# Side-chain changes in a nanobody directed at a *Rubritalea* DUF2750 protein

The target is a DUF2750 domain-containing protein from *Rubritalea*, possibly a single domain of it.

Target sequence: MTPAQREHVTSLTAAERHFHFIDKVVEHQAVWTLKKGEELLLFRDDNGKMSIPVWPHPDYAQVIAPSTWRNASVMRIDLDSFLNRTLPSCVKDDVHFLVFPVSDKKGNVVAAKDLQQELSDALENAKNKKPRTLDDLPTLPDDFIAQL

Starting nanobody binder, numbered sequentially rather than by an antibody scheme: EVQLQASGGGLVQAGGSLRLSCAASGRTYDIYKVAWFRQAPGKEREFVTAIIWSSGKTSYTDSVKGRFTISRDNAKNTVYLEMNSLKPEDTAVYYCATQVYFNLNDDDSEKNYNYWGQGTQVTVSS

None of these binders has been made or assayed, and all structures and binding effects are computed predictions.

## CDR1 and the aromatic residues of CDR3

There is reason to expect that Tyr29Glu, in the binder's CDR1, makes binding stronger. Tyr29 packs against target Arg44 and forms a backbone hydrogen bond with it, whereas Glu29 only grazes it. Binder Thr28 gains a backbone hydrogen bond to Arg44, and binder Trp53 now packs against the arginine. The benefit may therefore come from rearranged neighbours more than from the glutamate itself. This design becomes the parent sequence.

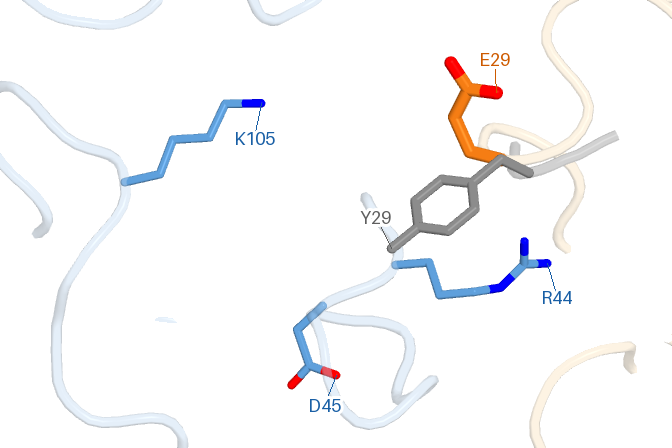
Tyr29Glu near target Arg44, Asp45 and Lys105, with the old side chain in gray, the new one in orange and target residues in blue. Here and below, any dashes link polar atoms that lie close in one sampled model; a bond that most other predictions lack is treated as absent in the text.

Should Tyr101Gly be made in CDR3, recognition of the target is predicted to deteriorate. Tyr101 lies against target Lys36, Glu39, Leu40 and Leu41, while glycine offers only a backbone hydrogen bond to Glu39. Binder Asp106 gains a salt bridge with target Lys92, but binder Arg27 approaches the like-charged target Lys36, and binder Ile31 loses its backbone hydrogen bond to target Arg44. The missing ring probably accounts for much of the loss. The parent sequence keeps Tyr101.

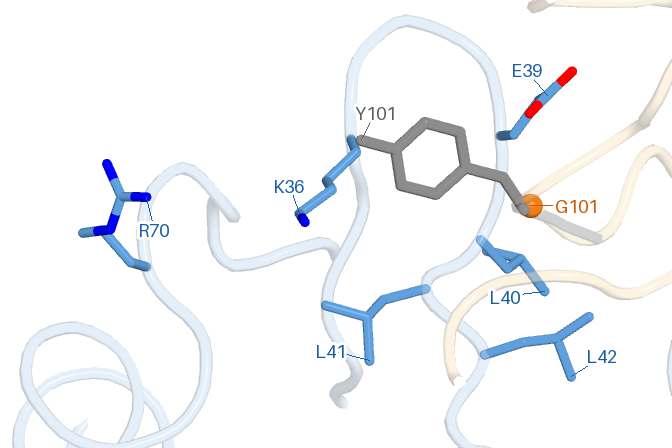
Tyr101Gly with target Lys36, Glu39, Leu40 and Leu41.

When Tyr101Phe is applied, modelled contact with the target should weaken greatly. No reliable binding arrangement emerges, although phenylalanine keeps the ring. The hydroxyl may suit the charged surroundings of target Lys36 and Glu39, but the contacts do not explain why removing it costs more than removing the whole side chain. The change is dropped.

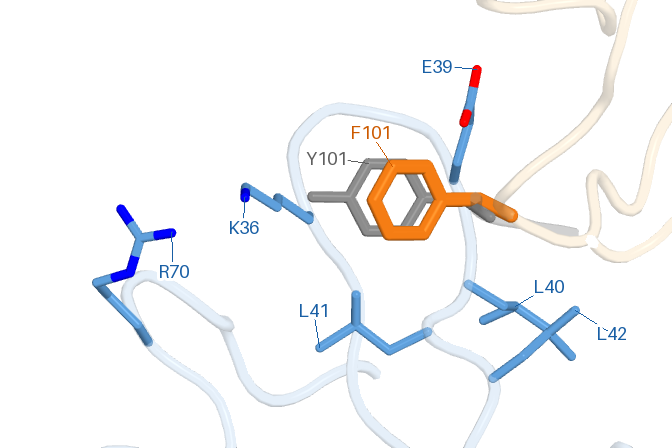
Tyr101Phe with target Lys36, Glu39, Leu40 and Leu41.

There is reason to expect that Tyr32Arg, in CDR1, makes binding much weaker. Tyr32 packs against target Leu42, Met50, Asp93 and Val95 and hydrogen-bonds to Asp93. Arginine could in principle pair with that aspartate, yet the complex cannot be placed with confidence. A flexible, charged chain is probably a poor substitute for a ring on this largely nonpolar patch. Tyr32 stays.

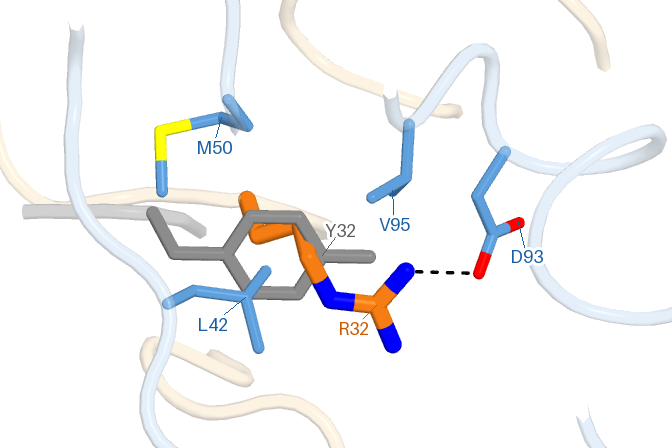
Tyr32Arg with target Leu42, Met50, Asp93 and Val95.

Should Phe102Gln be made in CDR3, predicted recognition deteriorates sharply. Phe102 sits among target Leu40, Leu42, Ile52, Ser89, Cys90, Asp93 and Val95, and its backbone hydrogen-bonds to that of Leu40. Glutamine yields no dependable model of the complex, plausibly because a polar amide is costly to bury in a mostly hydrophobic pocket. The parent sequence is unchanged.

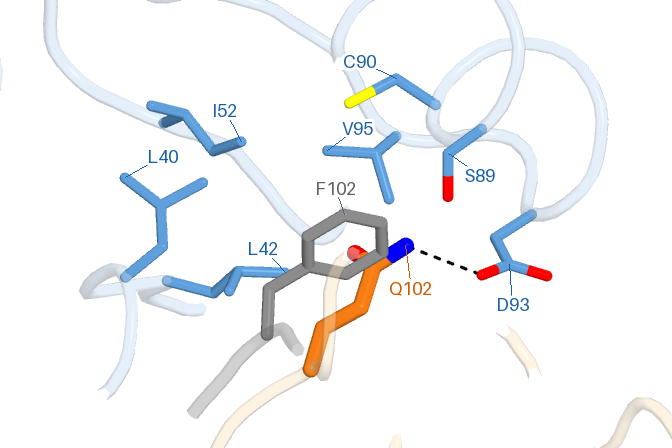
Phe102Gln with target Leu40, Leu42, Ile52, Cys90 and Val95.

## Contacts with the target's charged side chains

When Asn112His is applied in CDR3, contact with the target should strengthen, according to the model. Asn112 scarcely reaches target Glu39, while His112 hydrogen-bonds to it. The slightly longer imidazole appears better placed to donate to the carboxylate, and this seems to outweigh the loss of binder Asn103's packing against Glu39. The design, carrying Glu29 and His112, becomes the parent sequence.

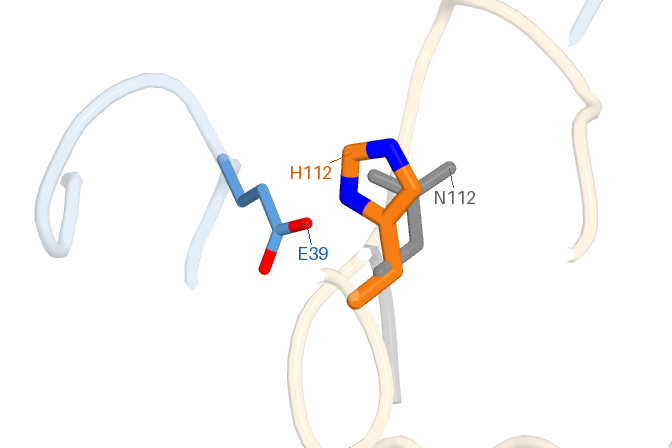
Asn112His with target Glu39.

There is reason to expect that Trp53Arg, in CDR2, makes binding far weaker. Trp53 rests against target Arg44, and an indole is a good partner for a guanidinium group. Arg53 instead brings a positive charge close to it, which is likely repulsive. Binder Asp30 also loses its salt bridge with target Arg70, and binder Leu104 shifts from target Arg85 to Leu40 and Met75. Trp53 is retained.

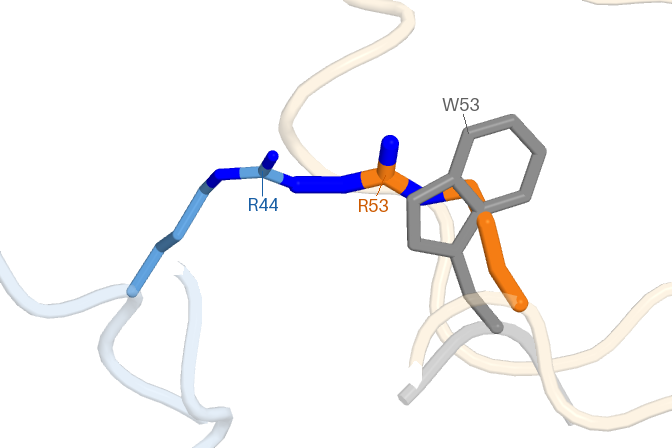
Trp53Arg with target Arg44.

Should Asp30Glu be made in CDR1, recognition is predicted to continue essentially unaltered. Both acids pack against target Arg70 and form a salt bridge with it, so the site seems to accommodate either length. Binder His112 adds packing against target Glu39 without evident benefit. The parent sequence keeps Asp30.

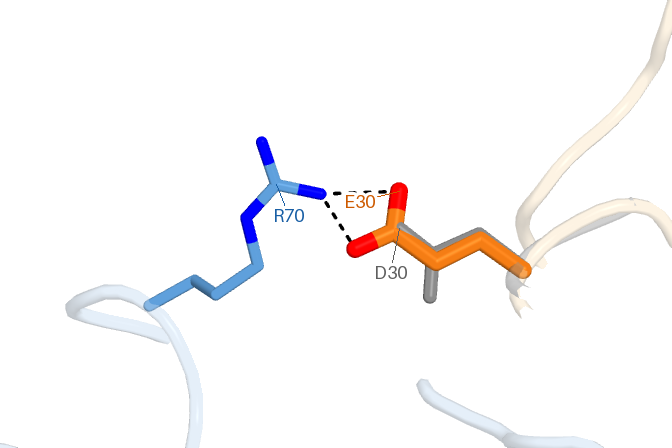
Asp30Glu with target Arg70.

When Ser55Val is applied in CDR2, computed contact should weaken. Ser55 only brushes target Asp93 and Asp94, whereas valine packs against Asp94, setting a nonpolar group beside a carboxylate. Binder Asp30, Trp53 and Tyr101 lose packing against target Arg70, Arg44 and Leu40, respectively, although binder Leu104 gains contact with Leu40. The branched side chain may nudge the binder out of position. The change is not kept.

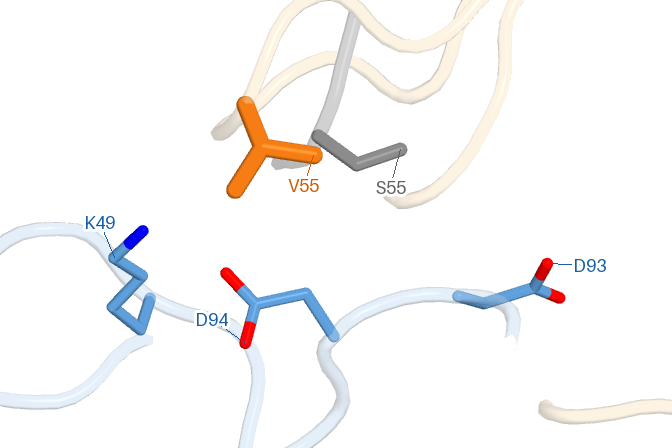
Ser55Val with target Lys49, Asp93 and Asp94.

There is reason to expect that Tyr32Ser makes binding much weaker. Serine has a hydroxyl but is probably too short either to reach target Asp93 or to cover Leu42 and Met50, and no credible complex is obtained. Together with the arginine result, this suggests that hydrogen-bonding ability cannot replace the ring. The parent sequence retains Tyr32.

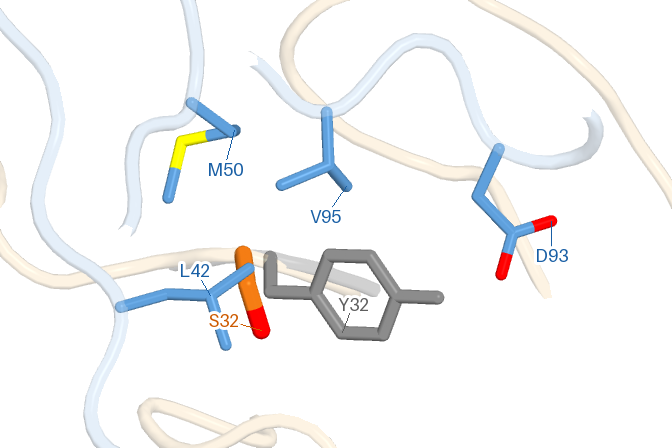
Tyr32Ser with target Leu42, Met50, Asp93 and Val95.

## Contacts at target Arg85 and Arg44

Should Leu104Phe be made in CDR3, recognition is expected to deteriorate. Leu104 packs against Arg85 and Thr86 in a target helix. Phenylalanine keeps the Arg85 contact and gains a backbone hydrogen bond to target Ser89, but leaves Thr86. The larger, flat ring may fit this surface less closely. Leu104 stays.

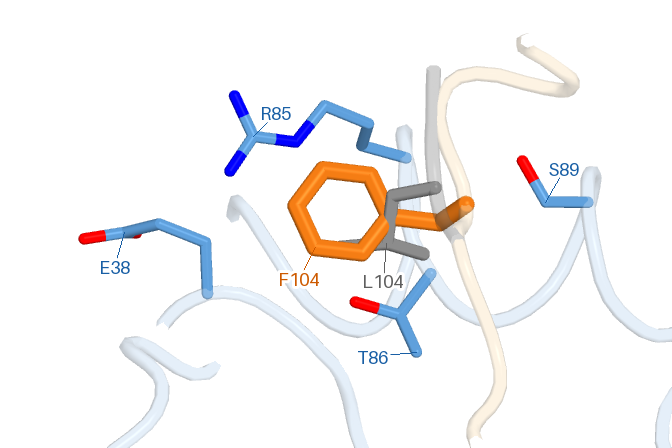
Leu104Phe with target Arg85, Thr86 and Ser89.

When Glu29Tyr is applied, restoring the starting residue with His112 now present, predicted contact should weaken greatly. In the parent sequence, Glu29 makes a backbone-to-backbone hydrogen bond with target Arg44, and tyrosine also bonds to Arg44 through its backbone. The main differences lie nearby: binder Trp53 no longer packs against Arg44, and binder Asp30 loses its packing and salt bridge with target Arg70. As in the first design, tyrosine here appears to keep Trp53 off the arginine. Glu29 is retained.

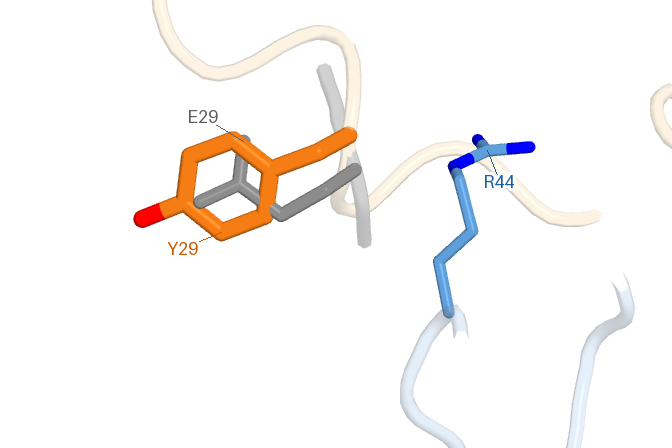
Glu29Tyr with target Arg44.

## The CDR2 loop

There is reason to expect that Ser54Ile makes binding weaker. Ser54 packs against target Met50, but the larger isoleucine only skims Arg44, Gly48 and Met50. Binder Trp53, Tyr101 and Leu104 lose packing against target Arg44, Leu40 and Arg85, respectively, while Leu104 picks up Leu40. As at position 55, a branched side chain seems to disturb contacts well beyond its own site. The change is discarded.

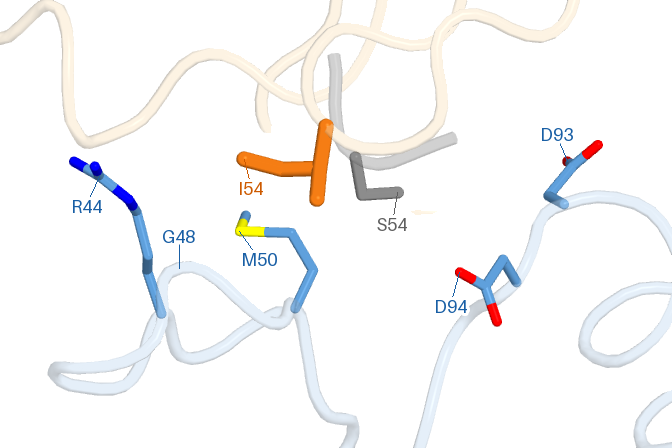
Ser54Ile with target Arg44, Gly48 and Met50.

Should Ile52Tyr be made in the binder, modelled recognition deteriorates. Both side chains pack against target Asp93, and binder Ser54 gains a hydrogen bond to the backbone of target Gly48. These contacts do not account for the decline, though the ring may be too bulky here. The parent sequence keeps its isoleucine.

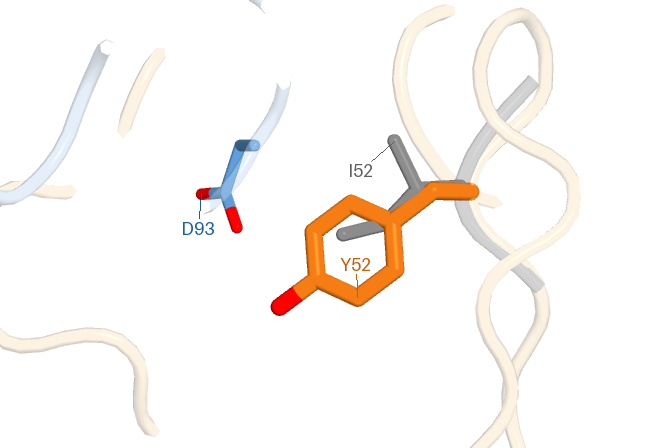
Binder Ile52Tyr with target Asp93.

When Ile52Leu is applied at the same binder position, predicted contact should persist about unchanged. Leucine, similar in size, preserves the packing against target Asp93. Binder Ser54 again bonds to the backbone of target Gly48, while binder Asp30 loses its packing and salt bridge with target Arg70, which suggests that this pairing is not indispensable. The change is not carried forward.

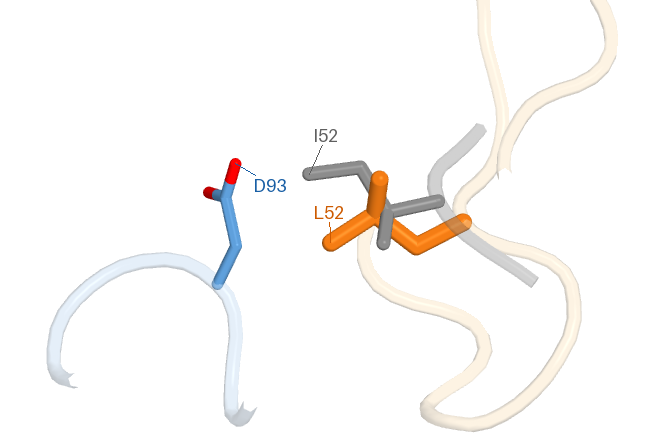
Binder Ile52Leu with target Asp93.

## CDR3 against the target's loop and helix

There is reason to expect that Tyr101Glu makes binding far weaker. The model finds no convincing placement for the binder. Glutamate gives up the ring that covers target Lys36, Glu39, Leu40 and Leu41, and repulsion from Glu39 may outweigh any attraction to Lys36. Tyr101 stays, outperforming every replacement tried.

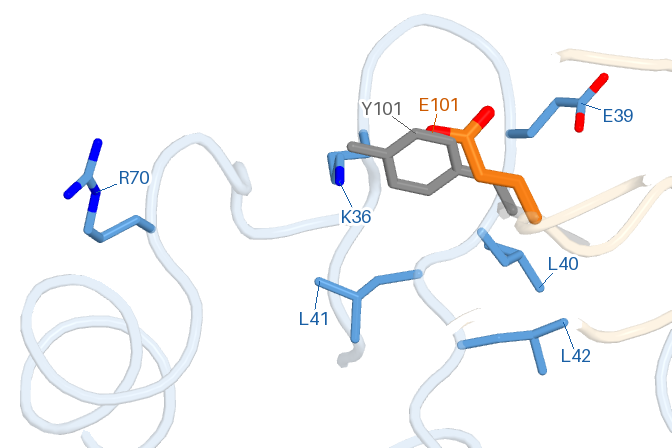
Tyr101Glu with target Lys36, Glu39, Leu40 and Leu41.

Should Asn105Trp be made, recognition is predicted to deteriorate markedly. Asn105 hydrogen-bonds to target Arg85, whereas tryptophan packs against target Glu38 instead. Binder Leu104 moves from Arg85 to target Leu40, and binder Asp30 and Trp53 lose packing against target Arg70 and Arg44. The bulky indole probably displaces the loop from the helix, with effects across the interface. The parent sequence keeps Asn105.

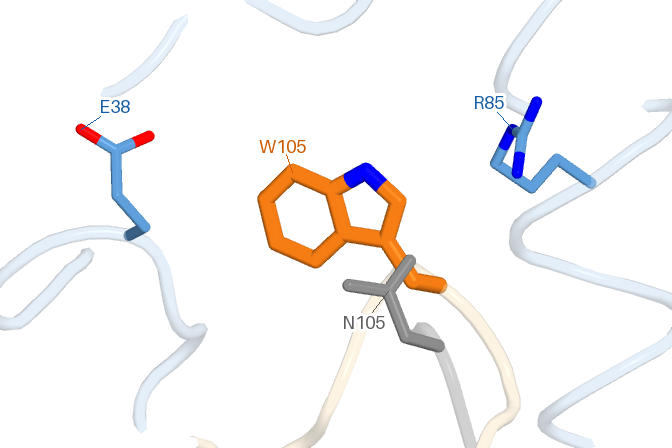
Asn105Trp with target Glu38 and Arg85.

When Asp106Gln is applied, computed contact should remain much the same. Asp106 sits near the like-charged target Asp93. Glutamine removes that apparent repulsion, hydrogen-bonds to Asp93 and to the backbone of target Ser89, and packs against Ser89 and Lys92. The contacts look more favorable and do not explain the lack of gain. The change is not adopted.

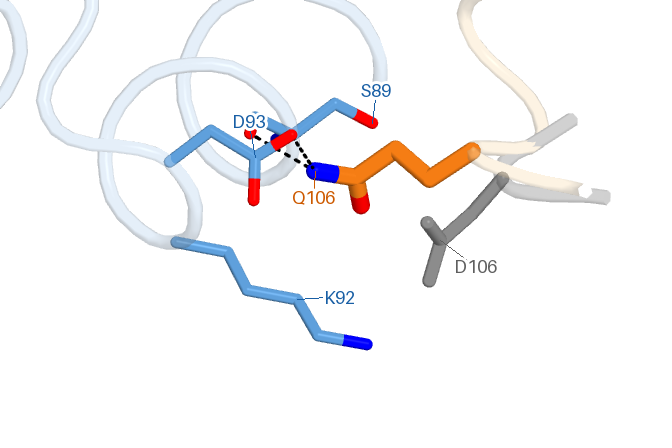
Asp106Gln with target Ser89, Lys92 and Asp93.

## What the target favors in a binder

The best design carries Tyr29Glu and Asn112His. It is predicted to bind far better than the starting nanobody, with moderate confidence in the modelled interface.

Final sequence: EVQLQASGGGLVQAGGSLRLSCAASGRTEDIYKVAWFRQAPGKEREFVTAIIWSSGKTSYTDSVKGRFTISRDNAKNTVYLEMNSLKPEDTAVYYCATQVYFNLNDDDSEKHYNYWGQGTQVTVSS

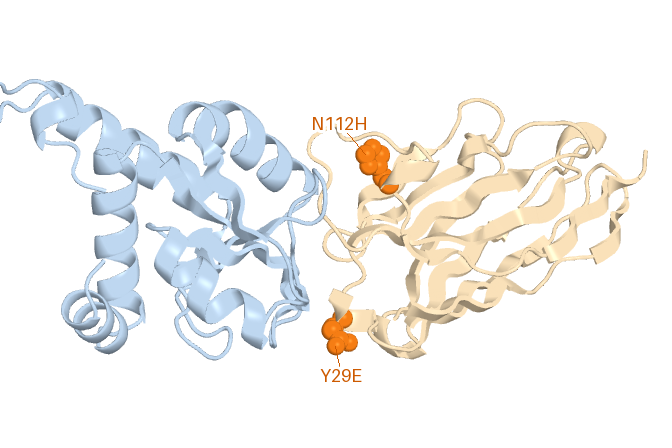
The final complex, with the target in pale blue, the binder in pale orange and the side chains that differ from the start as orange spheres.

The predictions favor an interface built on the binder's aromatic residues. Phe102 fills the hydrophobic pocket around target Leu40, Leu42 and Val95. Tyr32 covers target Leu42 and Met50 while bonding to Asp93, and Tyr101 lies across target Lys36 and Glu39 to Leu41, where even phenylalanine is a poor substitute. Trp53 rests against target Arg44, a contact seen with glutamate rather than tyrosine at binder position 29.

Around this core, the predictions favor histidine at binder position 112 for target Glu39, and Leu104 and Asn105 against the target helix at Arg85. Binder position 30 accepts either acid opposite target Arg70, position 52 accepts isoleucine or leucine, and position 106 accepts aspartate or glutamine. The changes to avoid, by these predictions, are replacing the core aromatics, placing a positive charge beside target Arg44, exchanging binder Ser54 or Ser55 for branched nonpolar residues, and adding large rings at binder positions 52, 104 or 105.